# Design review: a nanobody against a Burkholderia DUF7660 protein

The target is a DUF7660 family protein from Burkholderia, and the sequence used may be a single domain of it. The site is a largely helical surface, together with nearby loops and the end of the chain.

Target sequence: MELSELVSRIESKEELADFVGQLLKDLEENRAEWENQTLERFLLAMESWIRSMDSFYKNTNQEVPVTPNWRTLGDILYAAKIYE

Starting nanobody (VHH) sequence: EVQLVESGGGVVQPGGSLRLSCAASGFFYLILRSYWYRQAAGIERELIASISIRGKIEYVDSVKGRFTISRDNSENTMYLQMNSLRAEDTGLYYCTAKVLYTGDLHGLLVKYYWGQGTLVTVSS

Predicted complex (target, then binder):
Amino acid sequence: MELSELVSRIESKEELADFVGQLLKDLEENRAEWENQTLERFLLAMESWIRSMDSFYKNTNQEVPVTPNWRTLGDILYAAKIYE
Amino acid sequence: EVQLVESGGGVVQPGGSLRLSCAASGFFYLILRSYWYRQAAGIERELIASISIRGKIEYVDSVKGRFTISRDNSENTMYLQMNSLRAEDTGLYYCTAKVLYTGDLHGLLVKYYWGQGTLVTVSS
């Protein structure tokens, strides 16, 4: 199952933890496909996404998370991989 | 779906300049990174320049100092300014974009799209 599909299905802390494990495995196996493959780049992308993420939810007809849920945390982590 | 349309190609003398444009349209959230490739007759496509949404720019050595990539996020358009053109710059120039959009379940999806190419000919 693709990482993007896995993240979209997160409903619990257990599923979030499982996703983080899969994200680590993906980094180990497919490092060249990661835009943000160092801790510094990962954290920078994460910060940038968090600051701007409301527009993602608005533009995709989703509720903007006022209180983050487990899926919101997964979205942040996945965005930290891909956001450039 | 996303469409990329290149323009600005043409015939120019050595030492001349051209400005290529790549306009994106369709349903998407963001263009995460935009790329220019070129392909000369009989060889494989070559990545020559790229620019990310956060402004990180990369060039292949053969174009550094002569080509400038830029992007206008408000118009979803990327540009390649080509100066000091040489005969070896002749080729078909493609833009490519790494695009973020929503898929089923409103997830984050990344796809790559290619334009059709615009021809650049540098000849005396």

Every structure and every effect on binding described here is computed, not measured. Residues are numbered sequentially along each chain, without an antibody numbering scheme.

In the starting model, the binder's CDR1 and CDR3 loops cover an aromatic patch that includes target Trp49, Phe56 and Tyr78, while residues from all three CDRs surround target Glu84. Each variant is built on the running best and compared with it.

## Around target Tyr83 and Glu84

R33W replaces a CDR1 arginine that lies against target Glu84 and forms a salt bridge with it. Taken alone, this variant is predicted to bind less tightly than the running best, here the starting design, and it is set aside. No reliable pose emerges, but the likely cost is the loss of a positive partner for the glutamate.

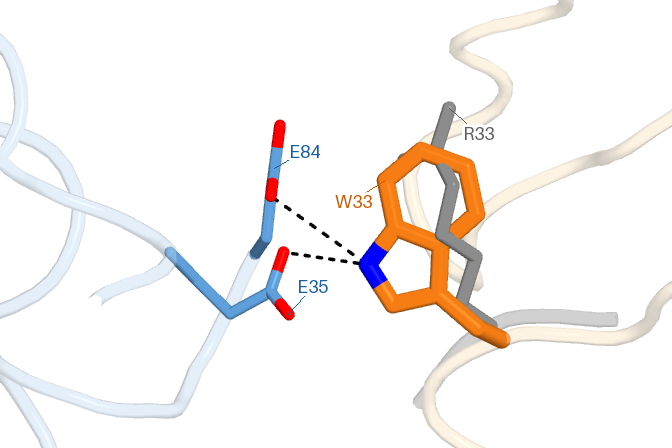
R33W beside target Glu35 and Glu84, with the old side chain in gray, the new one in orange and target residues in blue. In every panel, a dashed line is a polar contact in that particular model; the text goes by what most predictions agree on, which may be fewer bonds.

Next is L32R, at a CDR1 leucine that rests on target Ile82 and Tyr83. The result is a looser binder in the prediction, so leucine stays. The arginine's placement is uncertain, though a charged group plausibly fits poorly against these largely nonpolar neighbors.

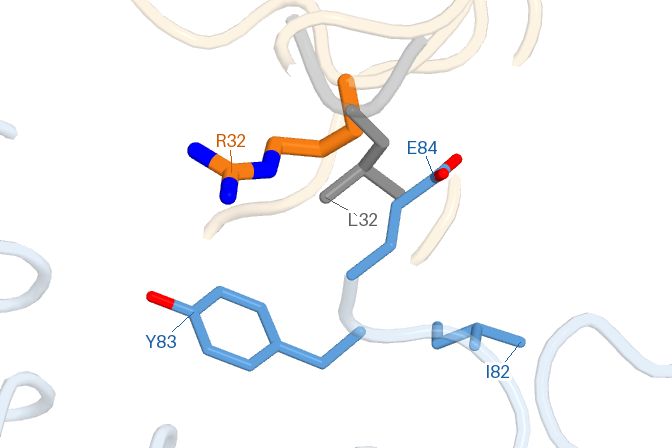
L32R with target Ile82, Tyr83 and Glu84.

R54Y alters a CDR2 arginine that touches target Ala45 and Glu84 and hydrogen bonds to Asn36 and the backbone of Tyr83 and Glu84. Once it is introduced, predicted binding weakens, and arginine is retained. The complex is not modelled with confidence; tyrosine probably cannot reproduce the several hydrogen bonds that arginine donates.

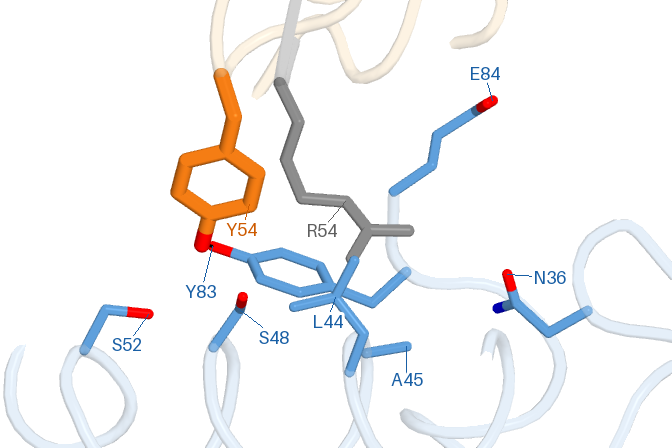
R54Y among target residues including Asn36, Ala45, Ser48, Tyr83 and Glu84.

## CDR3 on the aromatic patch

L108M changes a CDR3 leucine nestled among target Trp49, Phe56, Asp75, Tyr78 and Ala79. This replacement favors computed binding and enters the running best. Methionine meets the same residues, while binder Ile53 gains contact with target Tyr83. The contacts alone do not explain the gain, although a flexible, unbranched side chain may fit this hollow more comfortably.

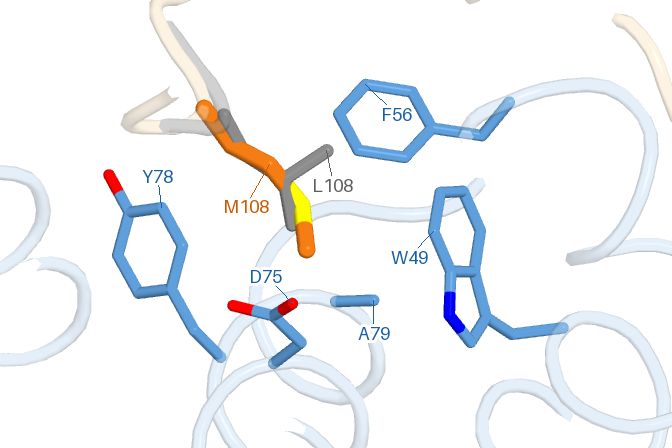
L108M among target Trp49, Phe56, Asp75, Tyr78 and Ala79.

## CDR2 at the end of the target chain

S52D and V110I come together. Binder Ser52 touches target Glu84 and hydrogen bonds to its backbone, whereas Val110 in CDR3 only grazes target Ile82. As a pair, they are predicted to bind far less tightly than the running best, and neither is kept. There is no dependable pose to inspect. Repulsion between the new aspartate and Glu84 is a reasonable suspect, but the two effects cannot be separated.

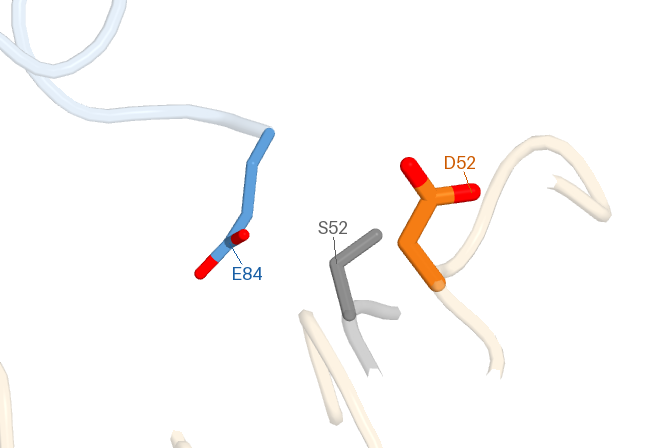
S52D next to target Glu84.

With I53S, the residue under evaluation is the CDR2 isoleucine now leaning on target Tyr83. The variant is modelled as a tighter binder and becomes the running best. Ser53 makes a backbone-to-backbone hydrogen bond with target Glu84. Binder Arg54 trades one bond to the Glu84 backbone for one to target Ser48, and binder Leu100 leaves target Phe56. A smaller side chain may let the loop settle more favorably.

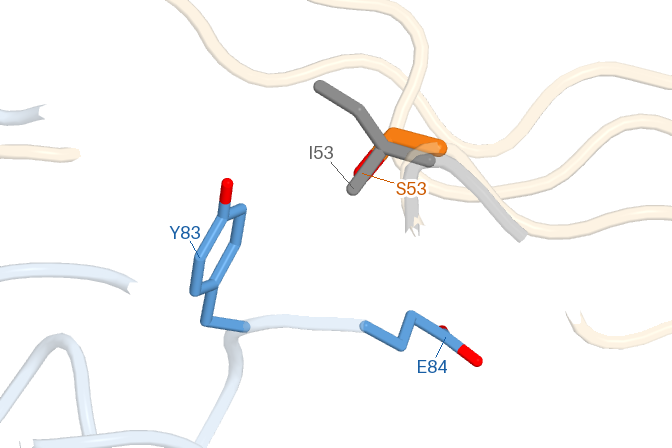
I53S with target Tyr83 and Glu84.

## CDR1 and CDR3 across the helices

H106G removes a CDR3 histidine that contacts target Gln62 and bonds through its backbone to target Arg71. With glycine in place, predicted binding is about the same, and the running best keeps histidine. The glycine backbone bonds to both Gln62 and Arg71, while binder Thr102 loses contact with target Phe56. In this setting the histidine ring seems to add little.

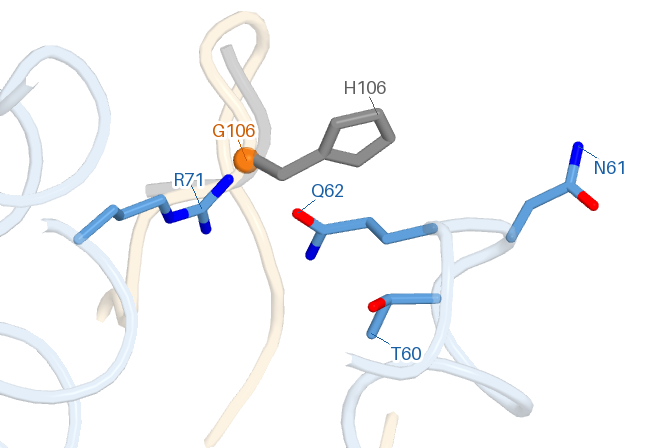
H106G near target Thr60, Asn61, Gln62 and Arg71.

R33Y and M108F put aromatic rings in place of the arginine paired with target Glu84 and the methionine on the aromatic patch. Together they strongly disfavor predicted binding and are dropped. The pose is unresolved. A lost salt bridge, crowding by a rigid ring at position 108, or both could be responsible.

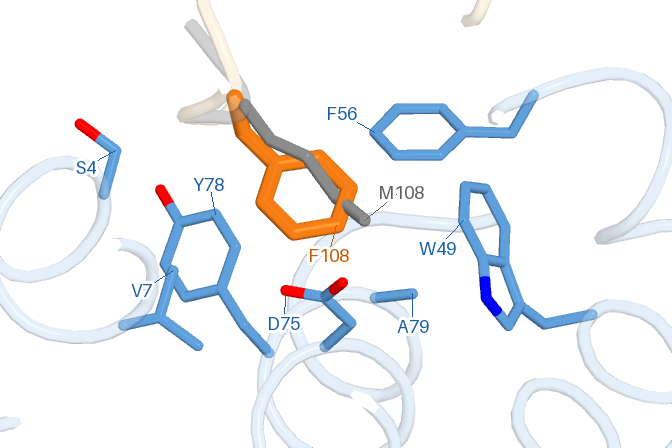
M108F among target residues including Trp49, Phe56, Asp75, Tyr78 and Ala79.

F28G in CDR1 and G103N in CDR3 change residues with no consistent target contact. Taken together, they are expected to give tighter binding, and both are carried forward. Asn103 still has no steady partner, but the backbones of binder Gly28 and Tyr29 now bond to target Asn59. Binder Leu30 settles onto target Trp49 and Phe56, while Tyr29 gives up its contacts with target Ser55 and its bond to the Phe56 backbone. Glycine's flexibility may let CDR1 rearrange, though neither replacement is tested alone.

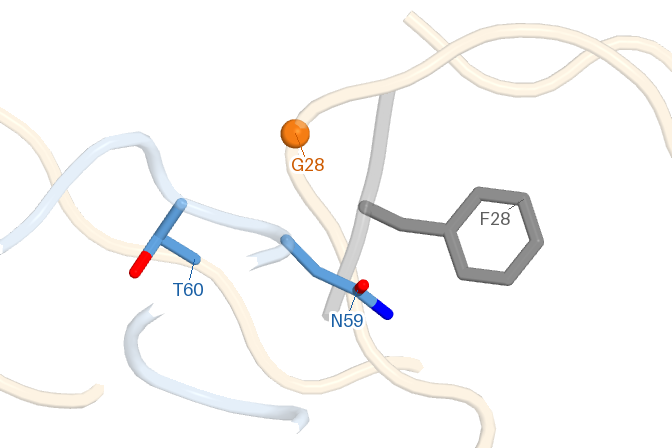
F28G near target Asn59 and Thr60, with the old binder laid onto the new pose.

H106G is evaluated again on this new background, where the histidine touches and hydrogen bonds to target Ser4. The resulting binder is predicted to be tighter and becomes the running best. Gly106 only brushes target Ser8 and Arg71. The backbone bond to Ser4 passes from binder Gly107 to Met108, and binder Leu100 loses contact with target Ile82. The benefit probably comes from repositioning the loop, which would explain why it depends on the surrounding sequence.

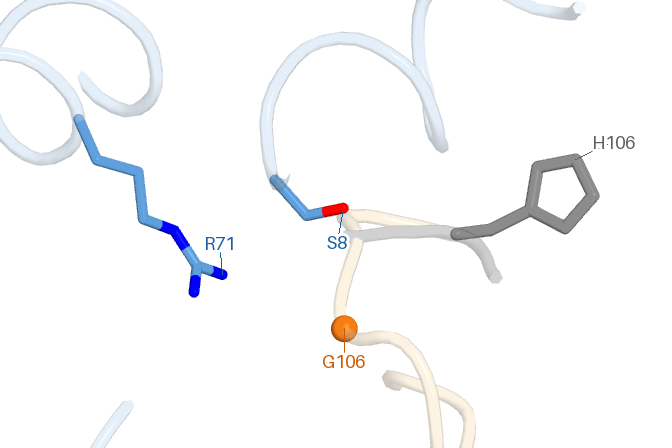
H106G near target Ser8 and Arg71, with the old binder superposed on the new pose.

L30W enlarges the CDR1 leucine lying on target Trp49 and Phe56. Once it is introduced, the binder is computed to be weaker, so leucine remains. Tryptophan keeps both partners and adds target Ser55 and Tyr83, and CDR3 also gains contacts, but binder Tyr29 loses its backbone bond to target Asn59. The bulky ring may displace CDR1 enough to outweigh the added packing.

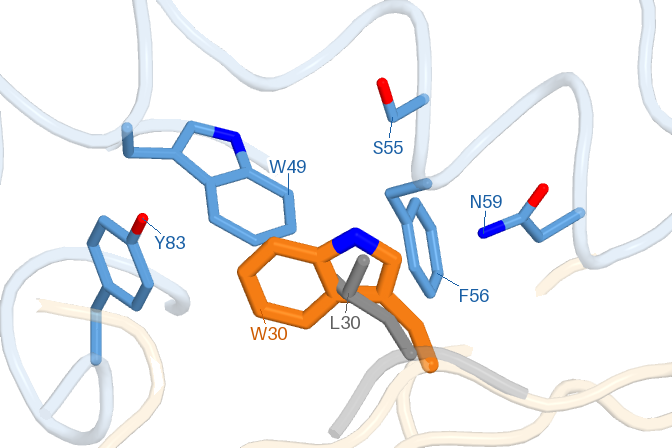
L30W with target Trp49, Ser55, Phe56, Asn59 and Tyr83.

## The target's glutamates

R33H shortens the binder side chain that forms a salt bridge with target Glu84. The replacement strongly disfavors modelled binding and is not adopted. Histidine still touches Glu84 and hydrogen bonds to it, but the salt bridge is gone, as is the backbone bond from binder Leu105 to target Ser8. Histidine is mostly uncharged at neutral pH, so this result, like those with tryptophan and tyrosine, is consistent with a need for positive charge here.

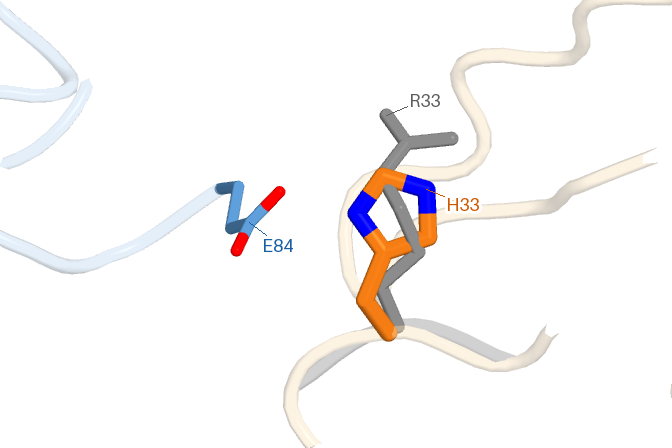
R33H facing target Glu84.

L109R places a charge where a CDR3 leucine rests against target Ser4 and Glu5. On its own, it is predicted to bind less tightly than the running best, which stays unchanged. Arginine forms salt bridges with target Glu2 and Glu5, while binder Met108 still bonds to Ser4 but no longer to its backbone. These ion pairs may be too exposed to water to repay the lost leucine packing and the altered backbone bond.

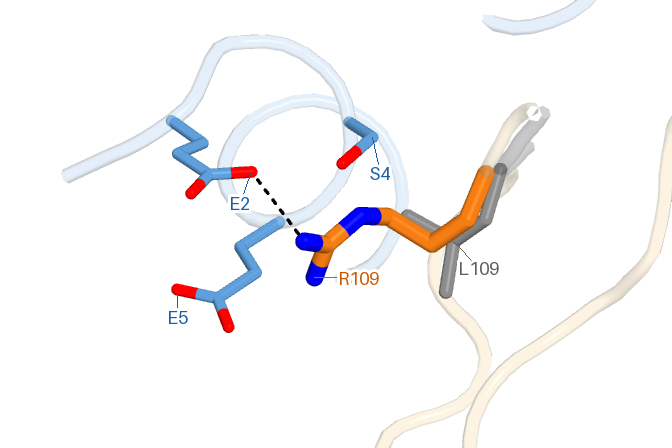
L109R with target Glu2, Ser4 and Glu5.

## The aromatic patch and its rim

L100Y concerns a CDR3 leucine that now sits on target Trp49 and Phe56. The variant is a far looser binder by prediction and is discarded. With no trustworthy pose, the cause is uncertain; a longer, rigid side chain with a polar tip may not fit against these rings.

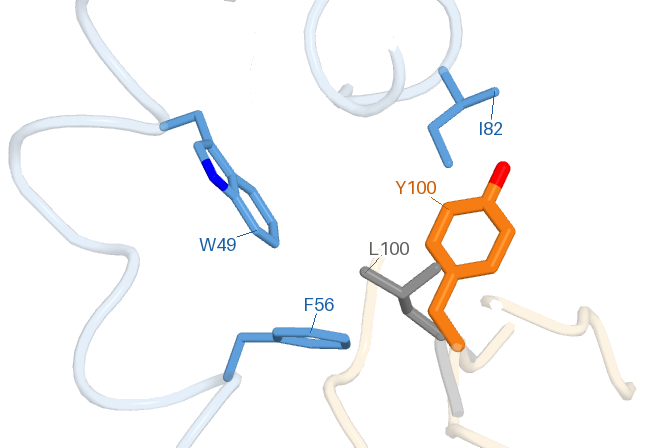
L100Y beside target Trp49, Phe56 and Ile82.

M108L restores leucine where methionine contacts target Trp49, Phe56, Asp75, Tyr78 and Ala79 and bonds to the Ser4 backbone. With leucine back, predicted binding weakens, so methionine stays. Leucine packs against the same residues, and the backbone bond from binder Leu105 moves from target Ser8 to Arg71. Binder Leu30 loses target Trp49, and binder Leu109 loses target Ser4. Side-chain shape here appears to influence how the surrounding loops sit.

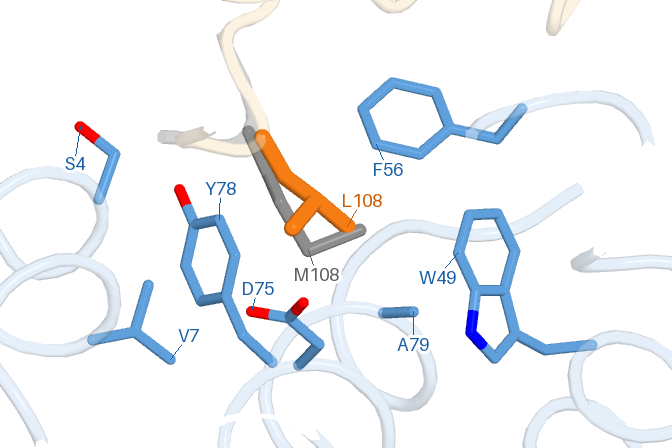
M108L among target residues including Ser4, Trp49, Phe56, Asp75 and Tyr78.

Y29T replaces a CDR1 tyrosine whose only steady contact is now a backbone hydrogen bond to target Asn59. It greatly disfavors computed binding, and tyrosine is kept. Threonine hardly reaches Asn59, and binder Gly28 loses its bond to that residue too. The tyrosine may support the loop's shape, or threonine's branching close to the backbone may distort it.

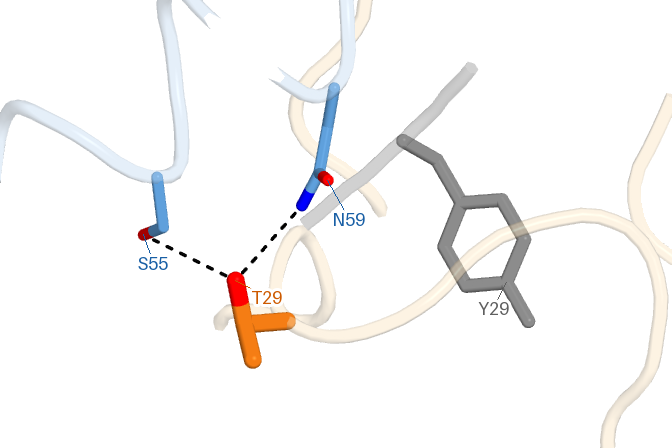
Y29T near target Ser55 and Asn59, with the old binder overlaid on the new pose.

T102V and M108P change a CDR3 threonine touching target Thr60 and the methionine that links the aromatic patch with target Ser4. Taken together, they are predicted to bind far less tightly, and neither is retained. Val102 keeps Thr60 and adds target Phe56. Pro108 touches target Ser4, Val7 and Tyr78 but loses the rest of the patch and the backbone bond. Proline, short and lacking an amide hydrogen, is the likelier cause, although this variant does not isolate it.

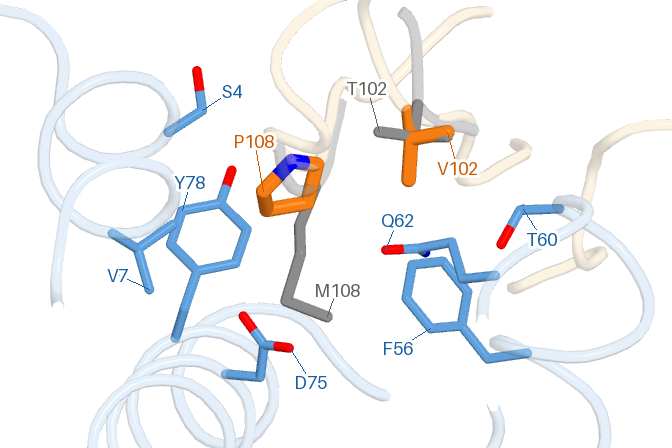
M108P and T102V with target Ser4, Val7, Phe56, Thr60, Gln62, Asp75 and Tyr78.

## The whole interface

The best design overall carries F28G, I53S, G103N, H106G and L108M. It is predicted to bind far better than the start, and its interface is modelled with confidence.

Final sequence: EVQLVESGGGVVQPGGSLRLSCAASGFGYLILRSYWYRQAAGIERELIASISSRGKIEYVDSVKGRFTISRDNSENTMYLQMNSLRAEDTGLYYCTAKVLYTNDLGGMLVKYYWGQGTLVTVSS

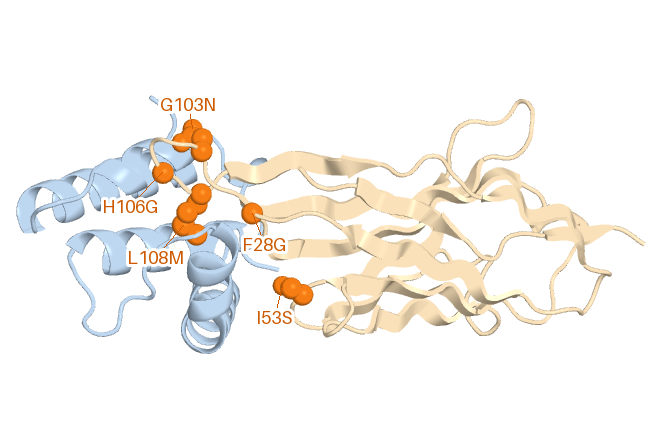
The final complex, with the target in pale blue, the binder in pale orange and side chains that differ from the start as orange spheres.

The predictions favor a binder that holds two regions of this target. Around target Glu84, they favor positive and small polar side chains: arginine at binder positions 33 and 54, and serine at 53. Binder Ser52 and Lys98 also engage the glutamate, though the first is changed only in a pair and the second is untested. On the patch around target Trp49 and Phe56, they favor nonaromatic hydrophobic side chains, with leucine at binder positions 30 and 100 and methionine at 108.

At the edges, the predictions favor keeping binder Leu32, Leu109 and Tyr29, along with loop shapes that allow backbone bonds to target Asn59 and Ser4. Glycine at binder position 106 helps only on the background containing Gly28 and Asn103. The changes to avoid are removing the positive charges near Glu84, putting arginine in place of the edge leucines and forcing larger rings onto the aromatic patch. On the less certain evidence of paired replacements, the same goes for aspartate at binder position 52 and proline at 108.